Nanobody edits against a DUF4279 domain-containing protein from Aminobacter

Target, the DUF4279 domain-containing protein: MRGISDTYVGHIHSRVSLTVRGDFDPKEITSLLGCEPKVAWKKGENVRISEKLTPTKSKTGHWHISVEAAEDIEHAIVALFDKLLPDVDWLALADRCTVQVSCGLWLSGYNQGFNLGKETLKLLSQRRISIDFDIYHDELLA
Starting binder, a nanobody and the first baseline: EVQLVESGGGLVQAGGSLRLSCVASGITISRLPMAWYRQPPGNERDWVATINRGRTNYADSVKGRFTVSRDNAKNTLYLQMNSLEPEDTATYYCWDFFRRIWGQGTLVTVSS

This is the structural model for those sequences.
Amino acid sequence: MRGISDTYVGHIHSRVSLTVRGDFDPKEITSLLGCEPKVAWKKGENVRISEKLTPTKSKTGHWHISVEAAEDIEHAIVALFDKLLPDVDWLALADRCTVQVSCGLWLSGYNQGFNLGKETLKLLSQRRISIDFDIYHDELLA
Amino acid sequence: EVQLVESGGGLVQAGGSLRLSCVASGITISRLPMAWYRQPPGNERDWVATINRGRTNYADSVKGRFTVSRDNAKNTLYLQMNSLEPEDTATYYCWDFFRRIWGQGTLVTVSS
């Protein structure tokens, strides 16, 4: 089976997000990470969807940022962490909260893939951060 | 055992100042993210300020009036409160985010 680099070229859109979940005041996460969230709420507050409050009460506190990128998921991951303070105690945070990186990928071709190099994997593993993928095929981009 | 003990609360006239202290034992707080919270009578606990490795952040309601600091030699966190208003009346708590430890609180009453 062929890789994506030589035979099948298509447009990839990506969104890379960092989400912190737990029982906290989101202002504390902002202080720890040095970055204002795109979305945040306390446990028990009404959840926001598309900037509107919903009647749903959250079961956990939430702090979220994202980076949109047209192509290179690895550059998007690096850009995400570049928004944050360089001296974050990630291990202590991971013991206190759930910390996750999520990637939305929009592929334009049938046989496309991507690469996570060893430096990207090291960045995530050293911080005890898992990575999750939601992969979509967008017919309009094919 | 880890303990946080607040002190320095009391009755003060509006426009006055107080300095609160939080003495930590059982841990060294010099590199820990520490916070002050307050609970006005009959209300929920509200975030006031955070100090993390010399970086400070403040709630909008206290910005410019309150200053958080620490003395590493004394293992003590401070909250300097200036230009106090009746709305600042609350029990003030010291908070260790990572260990989820509160102090016992110290009451501040601001009279008009």

The site on the target combines helix residues K27, E28, I29, T30, S31, L32, A92, L93 and R96 with loop residues F24, D25, L85, D87 and C97. It therefore offers acidic spots (E28, D87), greasy ones (F24, L32, A92, L93) and a basic one (R96). Binder residues are numbered straight along the chain, not by an antibody scheme.

In the starting nanobody, CDR3 supplies much of the contact. F97 packs on the target's F24, E28, I29, L32 and R96, and F98 packs on L32, A92 and L93. In CDR2, R55 forms a salt bridge with the target's D87. The framework helps too, with Y37 hydrogen-bonding to E28 and W47 packing on K27.

All structures and binding effects here are computed, not measured, and may be mistaken. Each design below is compared with the baseline, meaning the best design so far.

Problem: R53 sits in CDR2. What does the edit R53G do?

Solution: R53G is predicted to diminish binding, so the baseline stands. In the baseline, R53 packs on the target's D87. Glycine has no side chain to replace it, and the model no longer places the residue with confidence. Losing a positive charge beside an acidic residue is a likely reason.

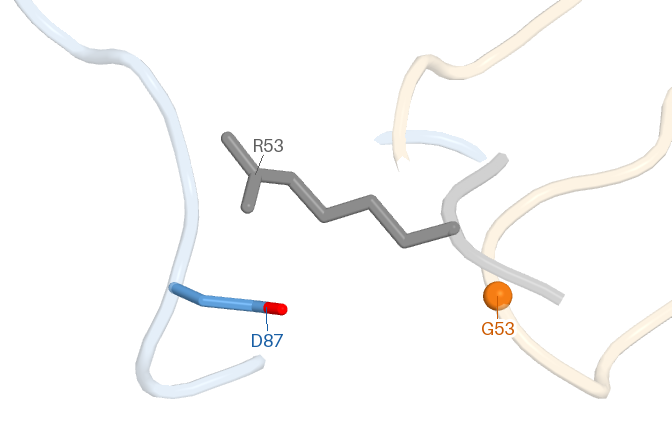
Close-up of R53G, with the old side chain in gray, the new one in orange and the target's D87 in blue. Dashes in these pictures mark polar contacts in a single prediction; a bond that most other predictions lack is treated as absent in the text.

Problem: One design combines P33R in CDR1 with N52H and R55Y in CDR2. How does the trio fare?

Solution: Together these edits are predicted to diminish binding greatly, and none is kept. Before, P33 packs on the target's L32, N52 makes only slight contact with S31 and L32, and R55 packs on L85 and pairs with D87. Afterward, none of the three has a reliable modelled position. Tyrosine cannot keep the salt bridge at 55, which may contribute, but the shared result cannot be divided among the edits.

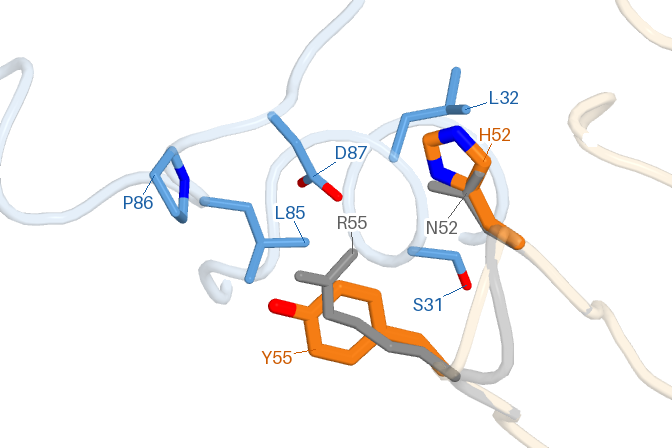
Close-up of R55Y and N52H laid onto the earlier design's pose, with the target's S31, L32, L85, P86 and D87 in blue.

Problem: Position 53 again, this time with an aromatic side chain. What does the edit R53Y do?

Solution: A large drop: R53Y is predicted to diminish binding greatly, and R53 stays. The baseline arginine packs on the target's D87, whereas the tyrosine has no dependable placement. Tyrosine has bulk but no positive charge, so the missing charge is again a plausible cause, and size alone does not appear to make up for it.

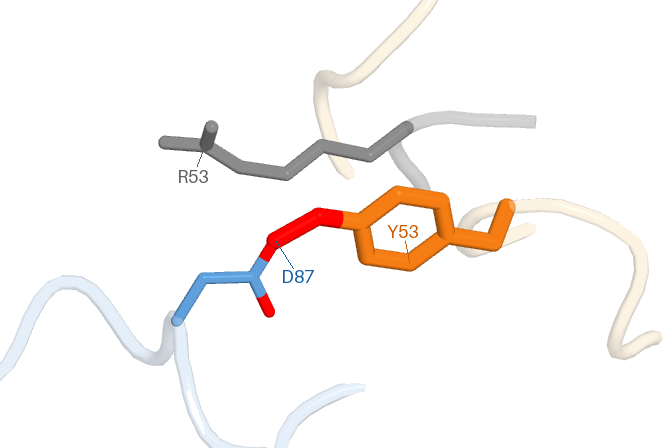
Close-up of R53Y, with the target's D87 in blue.

Problem: T50V in CDR2 is joined by F98L and R100Y in CDR3. What is the combined effect?

Solution: The combination is predicted to diminish binding greatly, leaving the baseline unchanged. T50 packs on the target's S31, F98 on L32, A92 and L93, and R100 on R96, where two like charges sit close together. The model is unsure of all three replacements. Leucine is smaller than phenylalanine and lacks its ring, which may weaken the greasy contact, but nothing here separates the three edits.

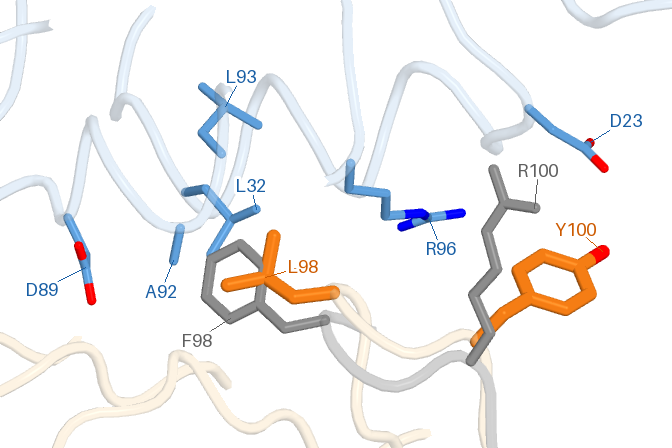
Close-up of F98L and R100Y, with the target's D23, L32, D89, A92, L93 and R96 in blue.

Problem: Position 50 in CDR2 comes up alone. What does the edit T50N do?

Solution: T50N is predicted to boost binding, and N50 is carried forward in the new baseline. The old threonine packs on the target's S31; the asparagine hydrogen-bonds to it. A polar amide facing a polar serine is a reasonable explanation.

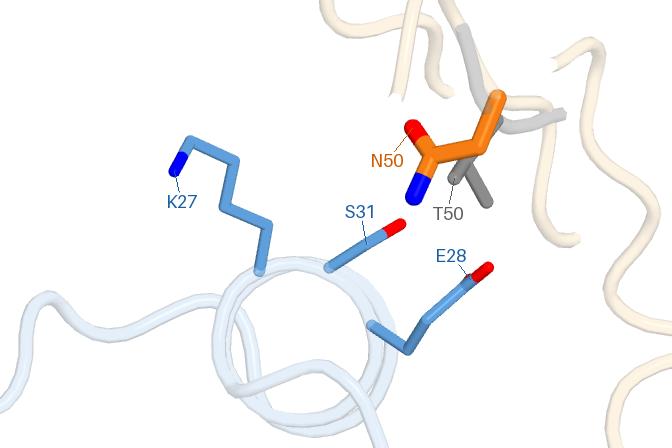
Close-up of T50N, with the target's K27, E28 and S31 in blue.

Problem: R100 in CDR3 lies near a target residue of the same charge. What does the edit R100P do?

Solution: R100P is predicted to diminish binding, so R100 remains. It does remove the like charge near the target's R96, and the proline still packs there. What goes is the hydrogen bond from R100's side chain to the backbone of R96, which proline's side chain cannot make; that may outweigh the relief. Elsewhere, N57 loses its hydrogen bond to S31, while N52 gains packing on S31 and F97 on L93 and C97.

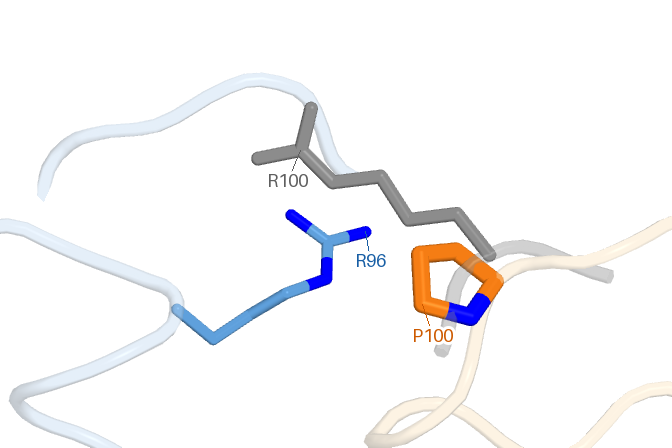
Close-up of R100P, with the target's R96 in blue.

Problem: Position 33 in CDR1 holds a proline. What does the edit P33Y do?

Solution: Predicted binding gets a boost from P33Y, and Y33 joins N50 in the baseline. The proline packs only on the target's L32. The tyrosine keeps that contact, adds packing on E28 and hydrogen-bonds to E28. A side chain that is both aromatic and polar probably suits this mixed patch.

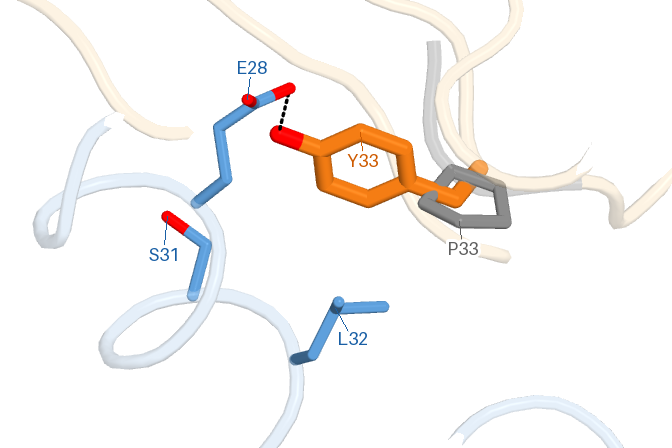
Close-up of P33Y, with the target's E28, S31 and L32 in blue.

Problem: T28 is also in CDR1. What does the edit T28S do?

Solution: T28S is predicted to leave binding about the same, and it is not adopted. Neither threonine nor serine has a steady contact with the target, which fits the lack of change.

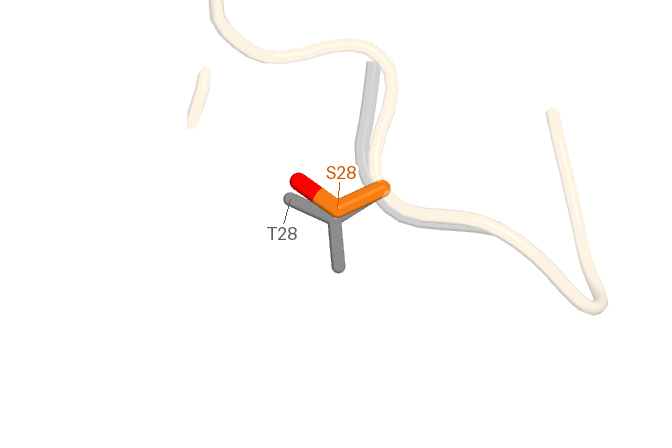
Close-up of T28S, with no target residue close enough to be drawn.

Problem: Y33 now faces the target's acidic E28. What does the edit Y33R do?

Solution: Y33R is predicted to diminish binding greatly, so Y33 stays. The tyrosine hydrogen-bonds to E28 and packs on E28 and L32; the arginine has no settled place in the model. Opposite charge might seem attractive here, but the loss of the aromatic ring may matter more. The contacts do not settle the point.

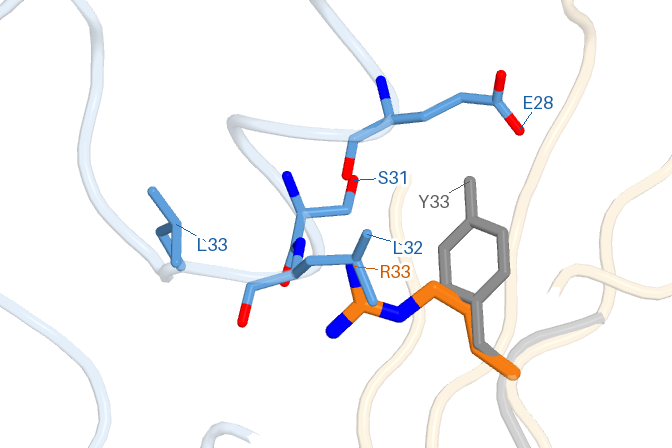
Close-up of Y33R laid onto the earlier design's pose, with the target's E28, S31, L32 and L33 in blue.

Problem: F97 sits in CDR3. What does the edit F97Y, which adds one hydroxyl group, do?

Solution: F97Y is predicted to diminish binding greatly, and the baseline keeps F97. That phenylalanine packs on the target's F24, E28, L32 and R96, while its backbone hydrogen-bonds to R96. With tyrosine, the model loses confidence in the residue's position. The extra polar group may be unwelcome in a largely greasy contact.

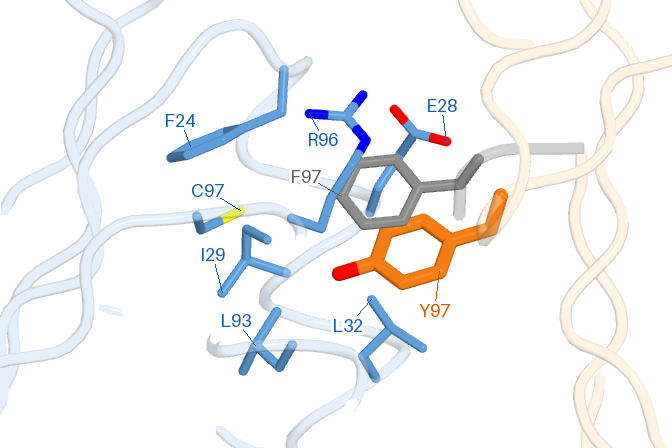
Close-up of F97Y laid onto the earlier design's pose, with the target's F24, E28, I29, L32, L93, R96 and C97 in blue.

Problem: N57 in CDR2 is polar. What does the edit N57L do?

Solution: Little changes: N57L is predicted to leave binding about level, and it is not carried forward. The asparagine's hydrogen bond to the target's S31 gives way to leucine packing on T30 and S31. Y33 also gains packing on S31, W47 gains packing on D25, and N50 gains a hydrogen bond to the backbone of K27, but R55 loses its salt bridge with D87. These gains and losses may roughly cancel.

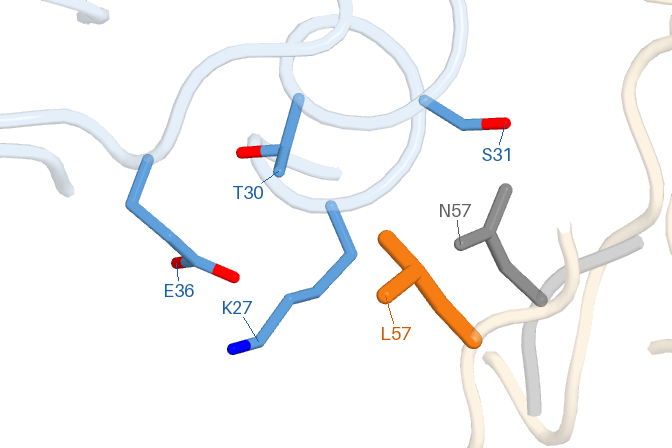
Close-up of N57L, with the target's K27, T30, S31 and E36 in blue.

Problem: Y33R returns, together with N57D in CDR2 and F98Y in CDR3. How does this design fare?

Solution: The trio is predicted to diminish binding greatly, and the baseline is unchanged. It gives up Y33's contacts with the target's E28 and L32, N57's hydrogen bond to S31, and F98's packing on L32, A92 and R96, with no reliable positions in return. Y33R alone already carries a large predicted loss, so N57D and F98Y cannot be judged here.

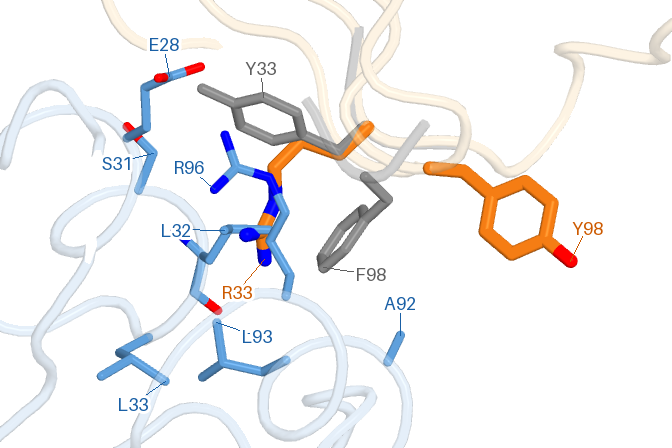
Close-up of F98Y and Y33R laid onto the earlier design's pose, with the target's E28, S31, L32, L33, A92, L93 and R96 in blue.

Problem: T28S and N57L reappear, now with A35S in CDR1. What do the three do together?

Solution: Together they are predicted to boost binding, and S28, S35 and L57 all enter the baseline. A35 makes only marginal contact with the target's E28, whereas S35 hydrogen-bonds to it. L57 packs on T30 and S31, Y33 adds packing on S31 and a hydrogen bond to the backbone of E28, and W47 adds packing on D25. T28S and N57L each look neutral alone, so A35S may matter most, but it is never tested by itself and the edits may work jointly.

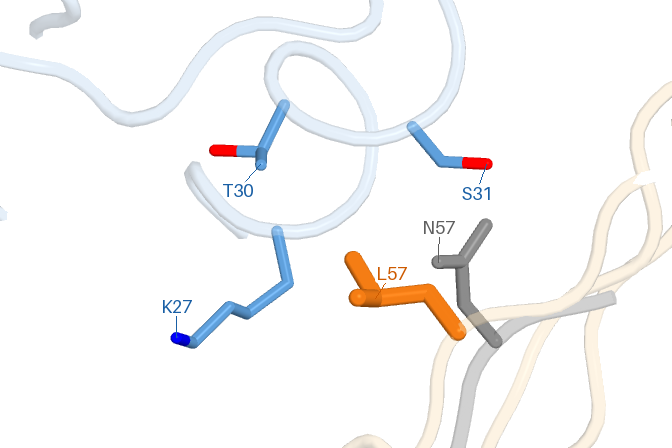
Close-up of N57L, with the target's K27, T30 and S31 in blue.

Problem: Y33R is combined with L57I in CDR2 and R100M in CDR3. What follows?

Solution: This design is predicted to diminish binding greatly, and nothing is kept. Y33's contacts with the target's E28, S31 and L32, L57's packing on T30 and S31, and R100's packing on R96 all give way to uncertain placements. Y33R is again a likely contributor, leaving L57I and R100M unresolved.

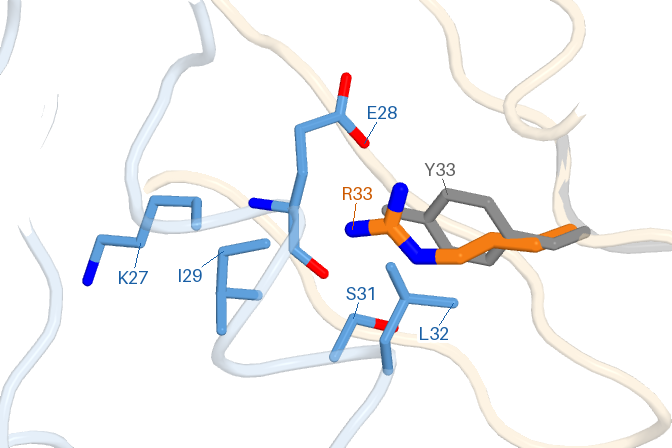
Close-up of Y33R laid onto the earlier design's pose, with the target's K27, E28, I29, S31 and L32 in blue.

Problem: N52 is a CDR2 neighbor of N50. What does the edit N52K do?

Solution: N52K is predicted to diminish binding, so N52 stays. The asparagine hydrogen-bonds to the backbone of the target's S31; the lysine packs on L32 instead. Y33 swaps its hydrogen bond to the E28 side chain for others to S31 and the backbone of L32, and N50 loses its bond to the backbone of K27. The longer, charged lysine probably disturbs a compact polar network.

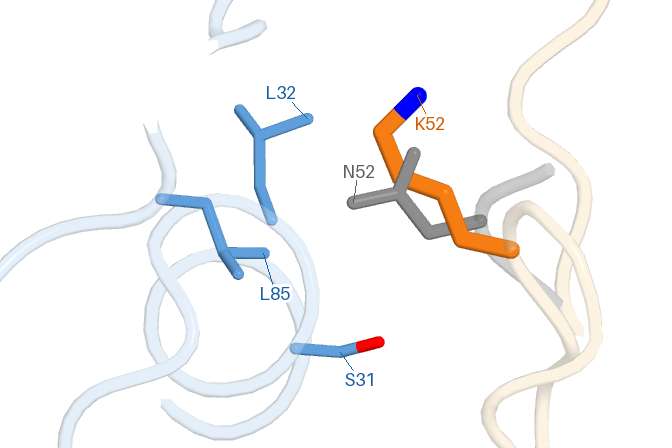
Close-up of N52K, with the target's S31, L32 and L85 in blue.

Problem: S35R in CDR1 is paired with R53N and R55E in CDR2. What is the result?

Solution: The set is predicted to diminish binding greatly, and the baseline holds. S35 hydrogen-bonds to the target's E28, while R53 and R55 both form salt bridges with D87. None of the replacements is placed with confidence. R55E puts a negative charge where a positive one meets D87, a likely source of harm, though the edits' shares cannot be separated.

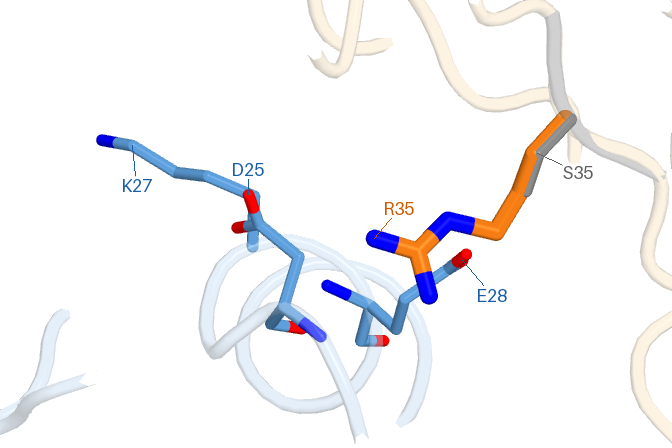
Close-up of S35R laid onto the earlier design's pose, with the target's D25, K27 and E28 in blue.

The best design overall carries T28S, P33Y, A35S, T50N and N57L. It is predicted to boost binding greatly over the starting nanobody, and its modelled interface is confident.

Best design: EVQLVESGGGLVQAGGSLRLSCVASGISISRLYMSWYRQPPGNERDWVANINRGRTLYADSVKGRFTVSRDNAKNTLYLQMNSLEPEDTATYYCWDFFRRIWGQGTLVTVSS

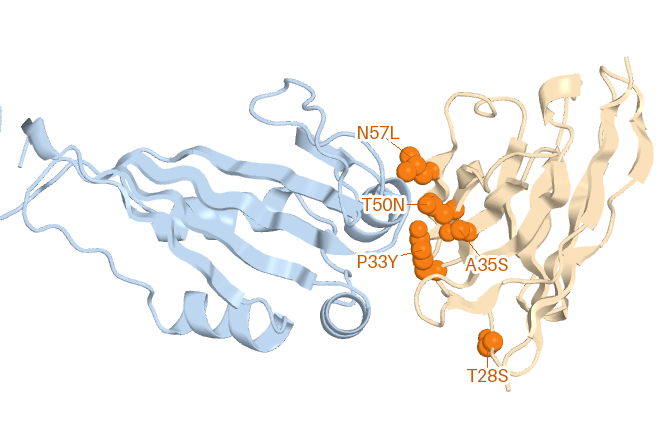
The whole final complex, with the target in pale blue, the binder in pale orange and the side chains that differ from the start as orange spheres.

What does this target want from a binder? The predictions favor an aromatic side chain with a polar group at 33, where Y33 meets the target's E28, S31 and L32; proline does less well and arginine much worse. At 50 and 52, they favor asparagine, a compact polar residue, near S31. A small polar serine at 35 looks promising beside E28, though its benefit is not isolated.

Near the target's D87, positive charge is favored. At 53, both glycine and tyrosine do worse alone; at 55, arginine is the sensible choice, but its replacements appear only in groups. In CDR3, F97 should stay purely greasy, and F98 is best kept, though its edits are never tested alone. R100 outperforms proline despite the like charge of R96. Position 57 tolerates asparagine or leucine, and 28 matters little. The main things to avoid are arginine at 33, a hydroxyl on F97 and the loss of positive charge facing D87.